The target is a DUF4783 domain-containing protein from a Bacteroidota bacterium, and the sequence shown may be one domain of it. The binder is a nanobody. Residues of both chains are numbered sequentially along the sequences shown, not by an antibody scheme.

Target sequence: MIIFYLAPGDKIKFYMGRVIKYLGVAILLGYGVSIWAEDGLPVLPGEVISAMKSGNASLLARYFNSSIELEIMGKDAIYSKSQAEMIMKDFFSKNSPVNFTVRFEGGPENARYAVGTLATSRGNYRVNILIKDNLIHQLRIDRE

Starting nanobody: EVQLVESGGGLVQAGGSLRLSCVASGIDSRLFVMAWYRQPPGNERDWVATIANRFLVYADSVKGRFTVSRDNAKNTLYLQMNSLEPEDTATYYCWDFQYVIWGQGTLVTVSS

Structure prediction before any mutation:
């Protein structure tokens, strides 16, 4: 299994550029490739992606921390899980999702971060999600 | 075009302090999640600290010594580094998660 890391801001931090792959000789042979590969796994649970795509606020809220910072188009506050669920239900009712595309995932184990585009009946939104311990601690939605 | 420019690096004696700055330009919206990383000579780039509004997280090796902060009016991210050790010698990079972009880095050298 070949796993590529795209380090933030680096062109390609690979044991090699595209190339290494075949000639991936030097990199694959001598370096702790397997250790790095494990660090590159996806951040978002599949159910979070599904919840965003379908506008399912109750499914999404299963992944909310008990106290979550939610910011929707500049209005930022800390909510309980149940309050955030109600806010997201209202958001999805007014902005019916068409698709959700993850654009970036990464970060250290204790501060994992994901960016995606939520396409809705009322346009596209940039969604930023901060994950800790497999729970959403911050969710930000801005008009794209 | 969005750019991040770090500054404030230099040579400092062990036990000393230094404040790094990262200025974001060309942005269309508020800064959101940003981080500091560092790359020691001959080593991999390591995470240092993340700021996301009220959420501040630090690597264990710098906790209690480094403080990340941000001035949204100036679109500037800061790293206050206190009680510096030779092991803190590295090129320090600013990262923005929203724009998926790095700065060019600023070198910090801590002498014994």
């Amino acid at each position: 299994m070949i796993i590529f890391y795209l380090a933030p801001g680096d062109k390609i931090k690979f044991y090699m550029g595209r190339v290494i792959k075949y000639l991936g000789v030097a990199i694959l042979l001598g370096y702790g490739v397997s250790i790095w590969a494990e660090d590159g796994l996806p951040v978002l649970p599949g159910e979070v992606i599904s919840a965003m795509k379908s506008g399912n606020a109750s499914l999404l809220a299963r992944y909310f921390n008990s106290s979550i910072e939610l910011e929707i188009m500049g209005k930022d506050a800390i909510y309980s899980k149940s309050q955030a669920e109600m806010i997201m239900k209202d958001f999805f009712s007014k902005n019916s999702p068409v698709n959700f595309t993850v654009r970036f995932e990464g970060g250290p184990e204790n501060a994992r971060y994901a960016v995606g585009t939520l396409a809705t009946s009322r346009g596209n939104y940039r969604v930023n999600i901060l994950i800790k311990d497999n729970l959403i601690h911050q969710l930000r939605i801005d008009r794209e | 075009e969005v750019q991040l420019v770090e500054s404030g690096g230099g040579l400092v004696q062990a036990g000393g302090s230094l404040r790094l700055s990262c200025v974001a330009s060309g942005i269309d919206s508020r800064l959101f999640v940003m981080a500091w990383y560092r790359q020691p000579p001959g080593n991999e780039r390591d995470w240092v600290a993340t700021i996301a509004n009220r959420f501040l997280v630090y690597a264990d090796s710098v906790k209690g010594r480094f403080t990340v902060s941000r001035d949204n009016a100036k679109n500037t991210l800061y790293l206050q580094m206190n009680s510096l050790e030779p092991e803190d010698t590295a090129t320090y990079y600013c990262w923005d998660f929203q724009y998926v972009i790095w700065g060019q880095g600023t070198l910090v050298t801590v002498s014994s």

The site is mostly β-strand, with a loop at target Gly107–Ala111. In the starting pose, CDR1 lies near target Glu71, Tyr113 and Arg140: binder Arg30 forms a salt bridge with Glu71, and Phe32 lies against Tyr113, Asn128, Gln138 and Arg140. In CDR2, Asn53 and Arg54 both engage target Glu69, while Phe55 covers Leu130 and Lys132. In CDR3, Phe97 and Val100 meet target Phe104. All structures and binding outcomes here are computed, not measured, so each effect is a prediction.

### Variant 1: S29R/L31P/V100R

If the starting design undergoes S29R/L31P/V100R, its complex with the target is predicted to form far more readily. The variant becomes the incumbent. In CDR1, Ser29 has almost no contact, whereas Arg29 sits near target Arg126, a like charge. Pro31 keeps the backbone hydrogen bond that Leu31 makes to target Arg140. In CDR3, Arg100 still lies against target Phe104, as Val100 does. These contacts do not explain so large a gain, and the three changes are not separated.

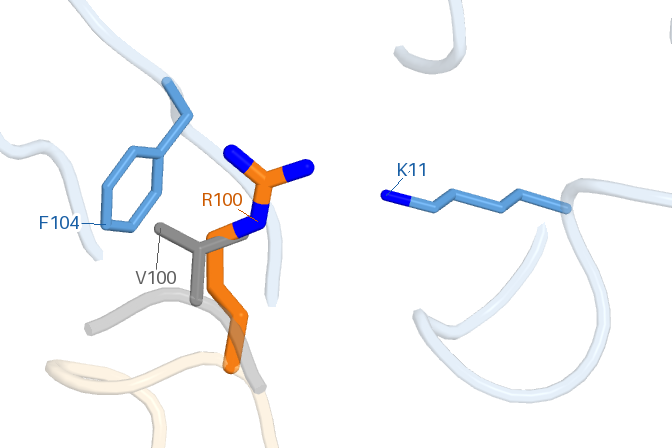
Close-up of V100R, with the old side chain gray, the new one orange, and target residues Lys11 and Phe104 blue. Here and below, any dashes link polar atoms that lie close in one sampled model; the text follows the consensus of the predictions, so the two can differ.

### Variant 2: N53G

Variant N53G gives a predicted loss of affinity, and the incumbent stays. In CDR2, Asn53 hydrogen-bonds to target Glu69; Gly53 has only a slight contact with target Gln138. The backbone hydrogen bond from binder Ala52 to Gln138 also disappears, although Ala52 now reaches target Leu130. A likely reason is that glycine has no side chain with which to replace the polar contact to Glu69.

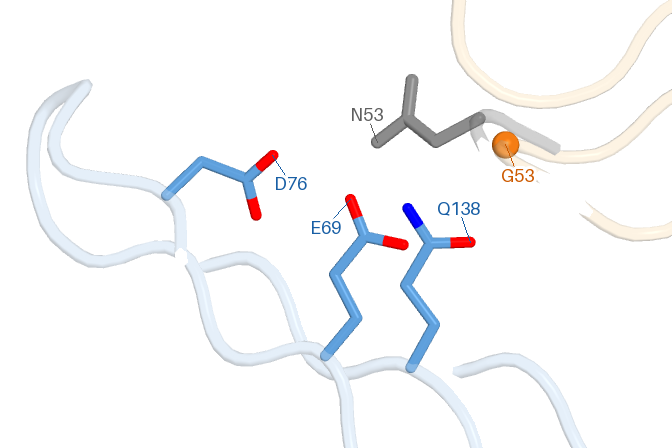
Close-up of N53G with target residues Glu69, Asp76 and Gln138.

### Variant 3: F55N/F97G

F55N/F97G, compared with the incumbent, is predicted to enhance affinity for the target, and it becomes the new incumbent. In CDR2, Phe55 covers target Leu130, Lys132 and His137; Asn55 keeps Leu130 and adds a hydrogen bond to Gln138. In CDR3, Phe97 lies against several target residues, including Phe104 and Tyr113, but Gly97 leaves only traces of contact. Asparagine's polarity plausibly suits Gln138, but the pair cannot be divided, and the gain comes despite a smaller CDR3 contact.

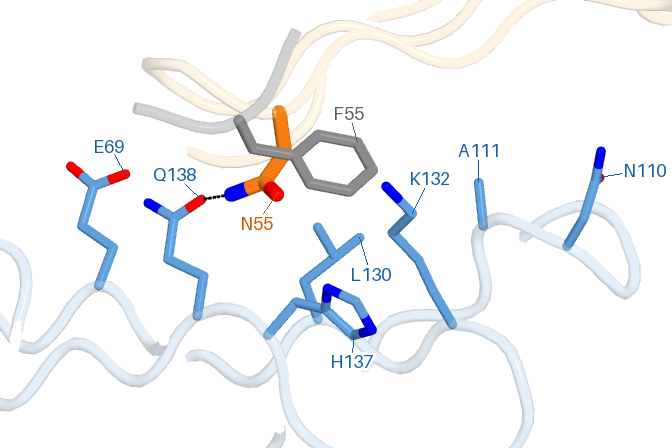
Close-up of F55N with target residues including Glu69, Leu130, Lys132, His137 and Gln138.

### Variant 4: R30H/F32T/R54Y

If the incumbent undergoes R30H/F32T/R54Y, its complex with the target is predicted to form far less readily. The incumbent stays. Before the changes, CDR1 Arg30 bridges target Glu71 and Asp142, Phe32 covers a patch from Asn128 to Leu130 plus Gln138 and Arg140, and CDR2 Arg54 pairs with Glu69. The variant's pose is too uncertain to read new contacts. Tyr54 cannot supply arginine's positive charge to Glu69, a plausible contributor, but the three changes are confounded.

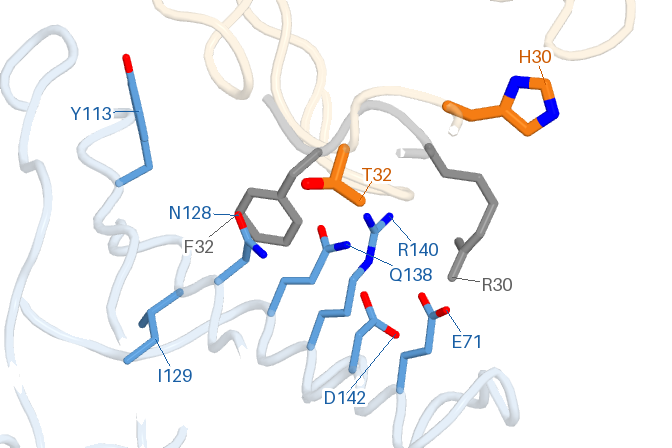
F32T and R30H laid onto the earlier design's pose, with target residues including Glu71, Asn128, Arg140 and Asp142.

### Variant 5: F32Q

Variant F32Q gives a large predicted loss of affinity, so the incumbent is unchanged. This single change isolates CDR1 position 32, where Phe32 rests on target Asn128, Ile129, Leu130, Gln138 and Arg140. No reliable placement emerges for Gln32. The probable reason is the loss of a large nonpolar aromatic surface, which a polar, non-aromatic glutamine does not replace.

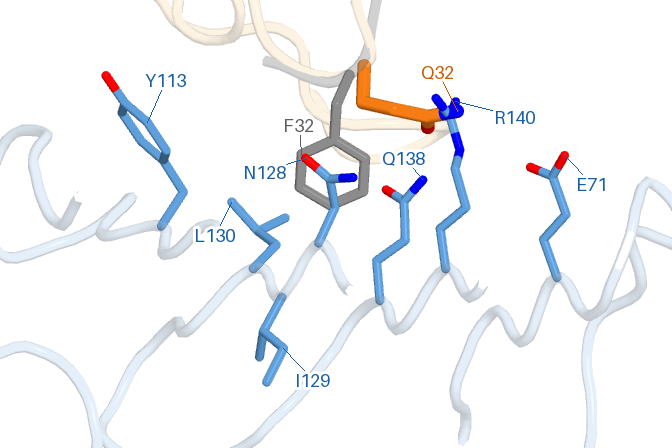
F32Q laid onto the earlier design's pose, with target residues including Asn128, Ile129, Leu130 and Arg140.

### Variant 6: R29Y/R30L/G97Y

R29Y/R30L/G97Y, compared with the incumbent, is predicted to reduce affinity for the target greatly. The incumbent stays. In CDR1, Arg29 lies against target Arg126, and Arg30 bridges Glu71 and Asp142; in CDR3, Gly97 only grazes Phe104 and Tyr113. The model gives no dependable view of the new contacts. Uncharged Leu30 cannot form the salt bridges, which may contribute, but this combination does not assign the loss to one position.

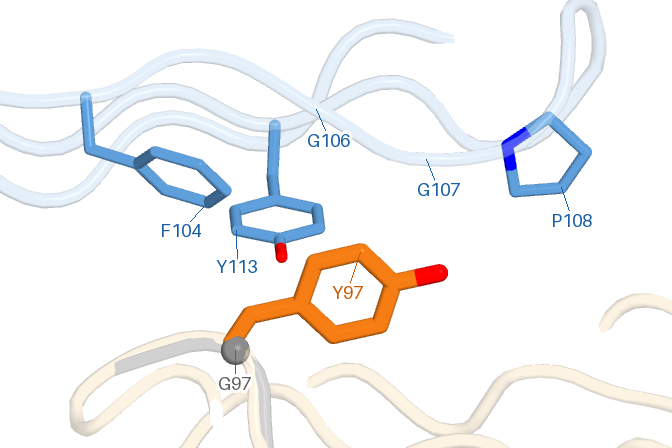
G97Y laid onto the earlier design's pose, with target residues Phe104, Gly106, Gly107, Pro108 and Tyr113.

### Variant 7: T50S/A52V/Y58L

If the incumbent undergoes T50S/A52V/Y58L, its complex with the target is predicted to form far less readily, and the incumbent is kept. All three positions are in CDR2. Thr50 lies against target Ala111, while Ala52 has slight contact with Leu130 and Gln138, and Tyr58 with Asn110. The variant's interface is unresolved. Bulkier Val52 may crowd a close-fitting spot, but the modest original contacts do not settle the cause.

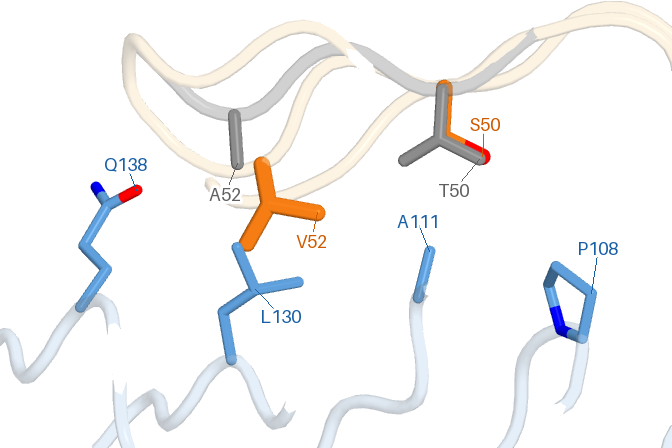
A52V and T50S laid onto the earlier design's pose, with target residues Pro108, Ala111, Leu130 and Gln138.

### Variant 8: R29W

Variant R29W gives a predicted loss of affinity, and the incumbent remains. CDR1 Arg29 lies along target Arg126 despite their like charges; Trp29 holds no consistent contact with the target. Removing a like charge therefore brings no predicted benefit here. The bulky aromatic ring seems unable to find a stable place at this position.

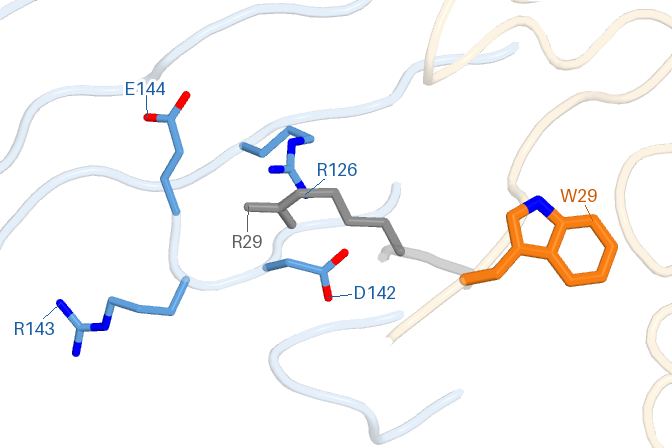
Close-up of R29W with target residues Arg126, Asp142, Arg143 and Glu144.

### Variant 9: F32Y/R54Y

F32Y/R54Y, compared with the incumbent, is predicted to reduce affinity for the target greatly. The incumbent stays. Tyr32 retains an aromatic ring in CDR1 but adds a hydroxyl where Phe32 covers the Asn128–Leu130 patch. In CDR2, Tyr54 replaces the arginine that pairs with target Glu69 and lies against Ile78. The new contacts cannot be read with confidence. Loss of the charge pair is a plausible factor, though the effect of Tyr32 remains unseparated.

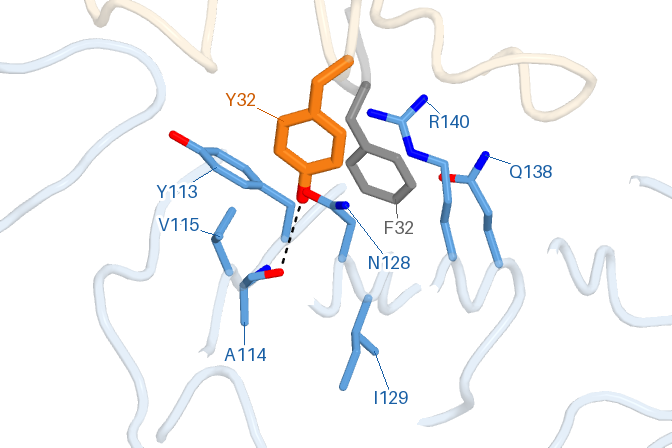
Close-up of F32Y with target residues including Tyr113, Asn128, Ile129, Gln138 and Arg140.

### Variant 10: R30F/V33F/T50N

If the incumbent undergoes R30F/V33F/T50N, its complex with the target is predicted to form far less readily. The incumbent stays. Arg30 supplies salt bridges to target Glu71 and Asp142, Val33 lies against Tyr113, and CDR2 Thr50 meets Ala111. No trustworthy pose shows what replaces them. Phe30 lacks the charge to pair with the two acids, a likely cost, but the trial says little about Phe33 or Asn50 individually.

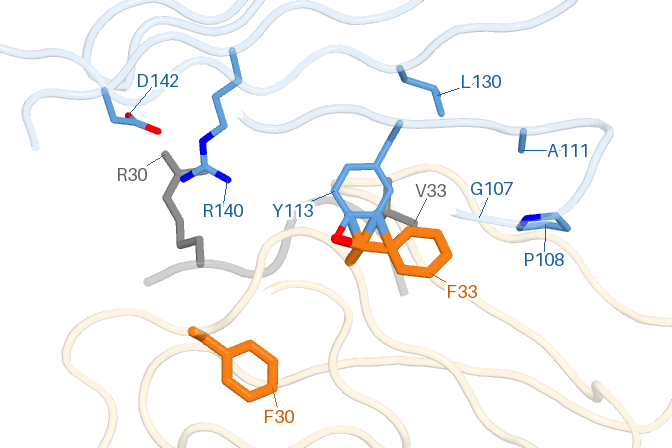
Close-up of V33F and R30F with target residues including Ala111, Tyr113, Arg140 and Asp142.

### Variant 11: R30L

Variant R30L gives a large predicted loss of affinity, leaving the incumbent in place. Here CDR1 position 30 is tested alone. Arg30 forms salt bridges with target Glu71 and Asp142 and a backbone hydrogen bond to Arg140; the pose with Leu30 is not reliable enough to compare. The likeliest reason is the lost positive charge, since leucine cannot pair with either acid.

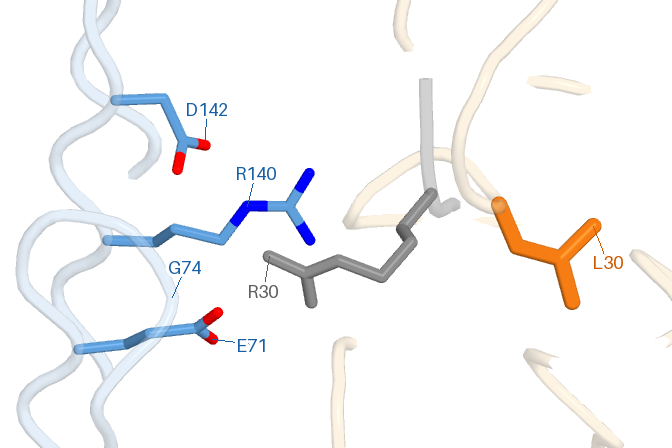
Close-up of R30L with target residues Glu71, Gly74, Arg140 and Asp142.

### Variant 12: V33Y

V33Y, compared with the incumbent, is predicted to enhance affinity for the target, and it becomes the new incumbent. CDR1 Val33 touches only target Tyr113. Tyr33 keeps that contact, adds Ala111 and Leu130, and hydrogen-bonds to the backbone of Ala111. A hydrogen bond from binder Trp95 to Tyr113 is lost. Tyrosine plausibly helps by joining a broad aromatic surface to a polar hydroxyl.

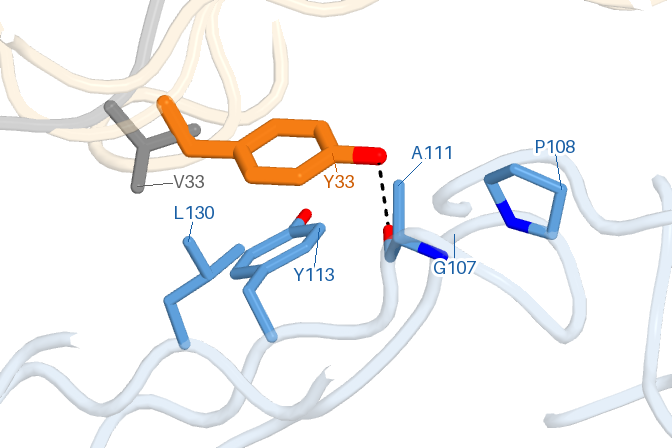
Close-up of V33Y with target residues Gly107, Pro108, Ala111, Tyr113 and Leu130.

### Variant 13: R30D/P31D/R100W

If the incumbent undergoes R30D/P31D/R100W, its complex with the target is predicted to form far less readily, so the incumbent stays. Arg30 bridges target Glu71, Pro31 makes a backbone hydrogen bond to Arg140, and CDR3 Arg100 hydrogen-bonds to the backbone of Tyr5 while lying against Phe104. The variant's contacts are indeterminate. Asp30 would put a negative charge near Glu71, a plausible source of repulsion, but the separate contributions are unknown.

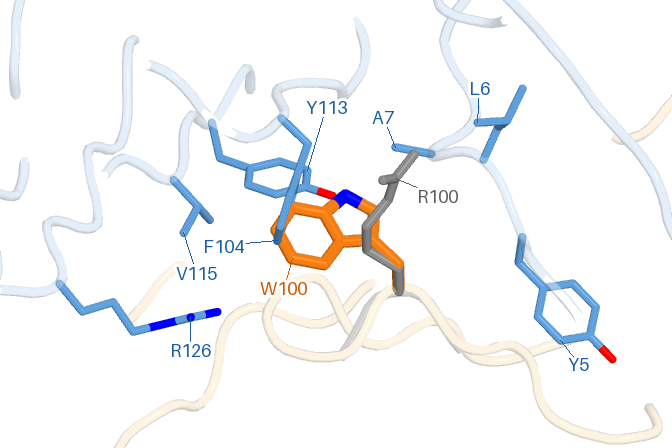
R100W laid onto the earlier design's pose, with target residues including Tyr5, Phe104, Tyr113 and Arg126.

### Variant 14: R29K/P31D

Variant R29K/P31D gives a large predicted loss of affinity, and the incumbent stays. Both changes are in CDR1: Arg29 lies against target Arg126, and Pro31 makes a backbone hydrogen bond to Arg140. The model does not settle on a pose for the variant. Lys29 preserves the positive charge, so losing charge at position 29 cannot be the explanation. The contacts do not show which change is responsible.

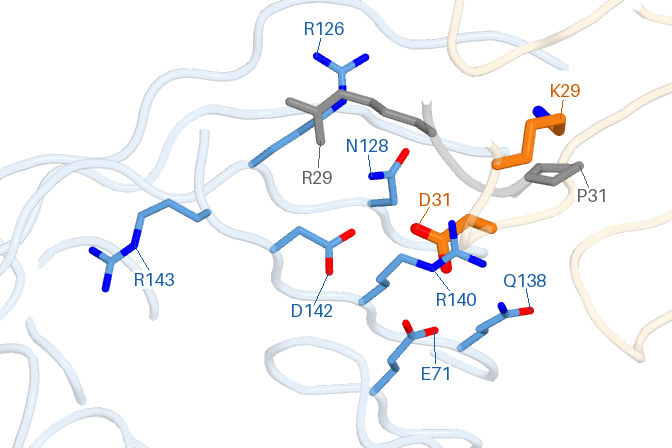
P31D and R29K laid onto the earlier design's pose, with target residues including Glu71, Arg126, Arg140 and Asp142.

### Variant 15: N53G/V57I/Q98N

N53G/V57I/Q98N, compared with the incumbent, is predicted to enhance affinity for the target, and it becomes the new incumbent. In CDR2, Gly53 gives up Asn53's hydrogen bond to target Glu69 but makes a backbone one to Gln138. Ile57 retains Ala111 and Lys132 and adds Leu130, while giving up Asn110. In CDR3, Asn98 loses Gln98's backbone hydrogen bond to Arg126. Binder Arg54 gains a backbone hydrogen bond to Glu69. Isoleucine's larger nonpolar side chain may help, but the gain belongs to the combination.

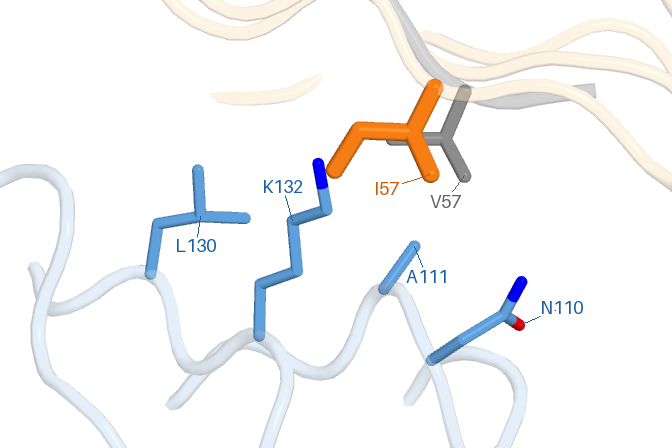
Close-up of V57I with target residues Asn110, Ala111, Leu130 and Lys132.

### Final design and lessons

The last variant is the overall best, predicted to bind far better than the starting design, with a confidently modelled interface.

Final nanobody: EVQLVESGGGLVQAGGSLRLSCVASGIDRRPFYMAWYRQPPGNERDWVATIAGRNLIYADSVKGRFTVSRDNAKNTLYLQMNSLEPEDTATYYCWDGNYRIWGQGTLVTVSS

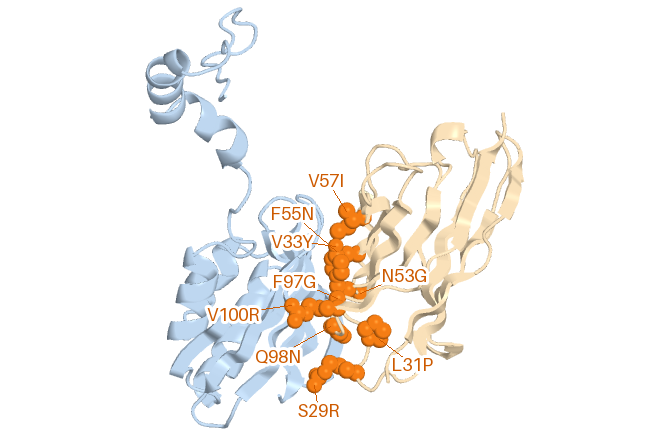
The whole final complex, with the target pale blue, the binder pale orange, and side chains that differ from the start shown as orange spheres.

The predictions favor a positively charged CDR1 anchor and a nonpolar center. Arg30 should stay arginine, facing target Glu71: leucine alone is costly, and no combination replacing Arg30 succeeds. Phe32 should stay phenylalanine over Asn128–Leu130; glutamine fails alone, while threonine and tyrosine fail only in combinations. Tyr33 suits the surface around Ala111, Tyr113 and Leu130.

Arg29 is favored over tryptophan, though its contacts do not explain why. Pro31 is present in every improved design, but its own effect is untested.

In CDR2, keeping Arg54 near target Glu69 and Asp76 is prudent, although tyrosine there was never tested alone. Asn55 and Ile57 fit the final surface near Leu130, each supported only by combined changes. Gly53 depends on context: it is unfavorable alone in an earlier design, yet acceptable alongside Ile57 and Asn98. Thr50 and Ala52 are best left small, with the same caution about combined evidence.

In CDR3, Gly97 and Arg100 accompany gains without proven individual credit. Above all, the predictions advise against removing Arg30's charge or putting a polar glutamine in place of Phe32.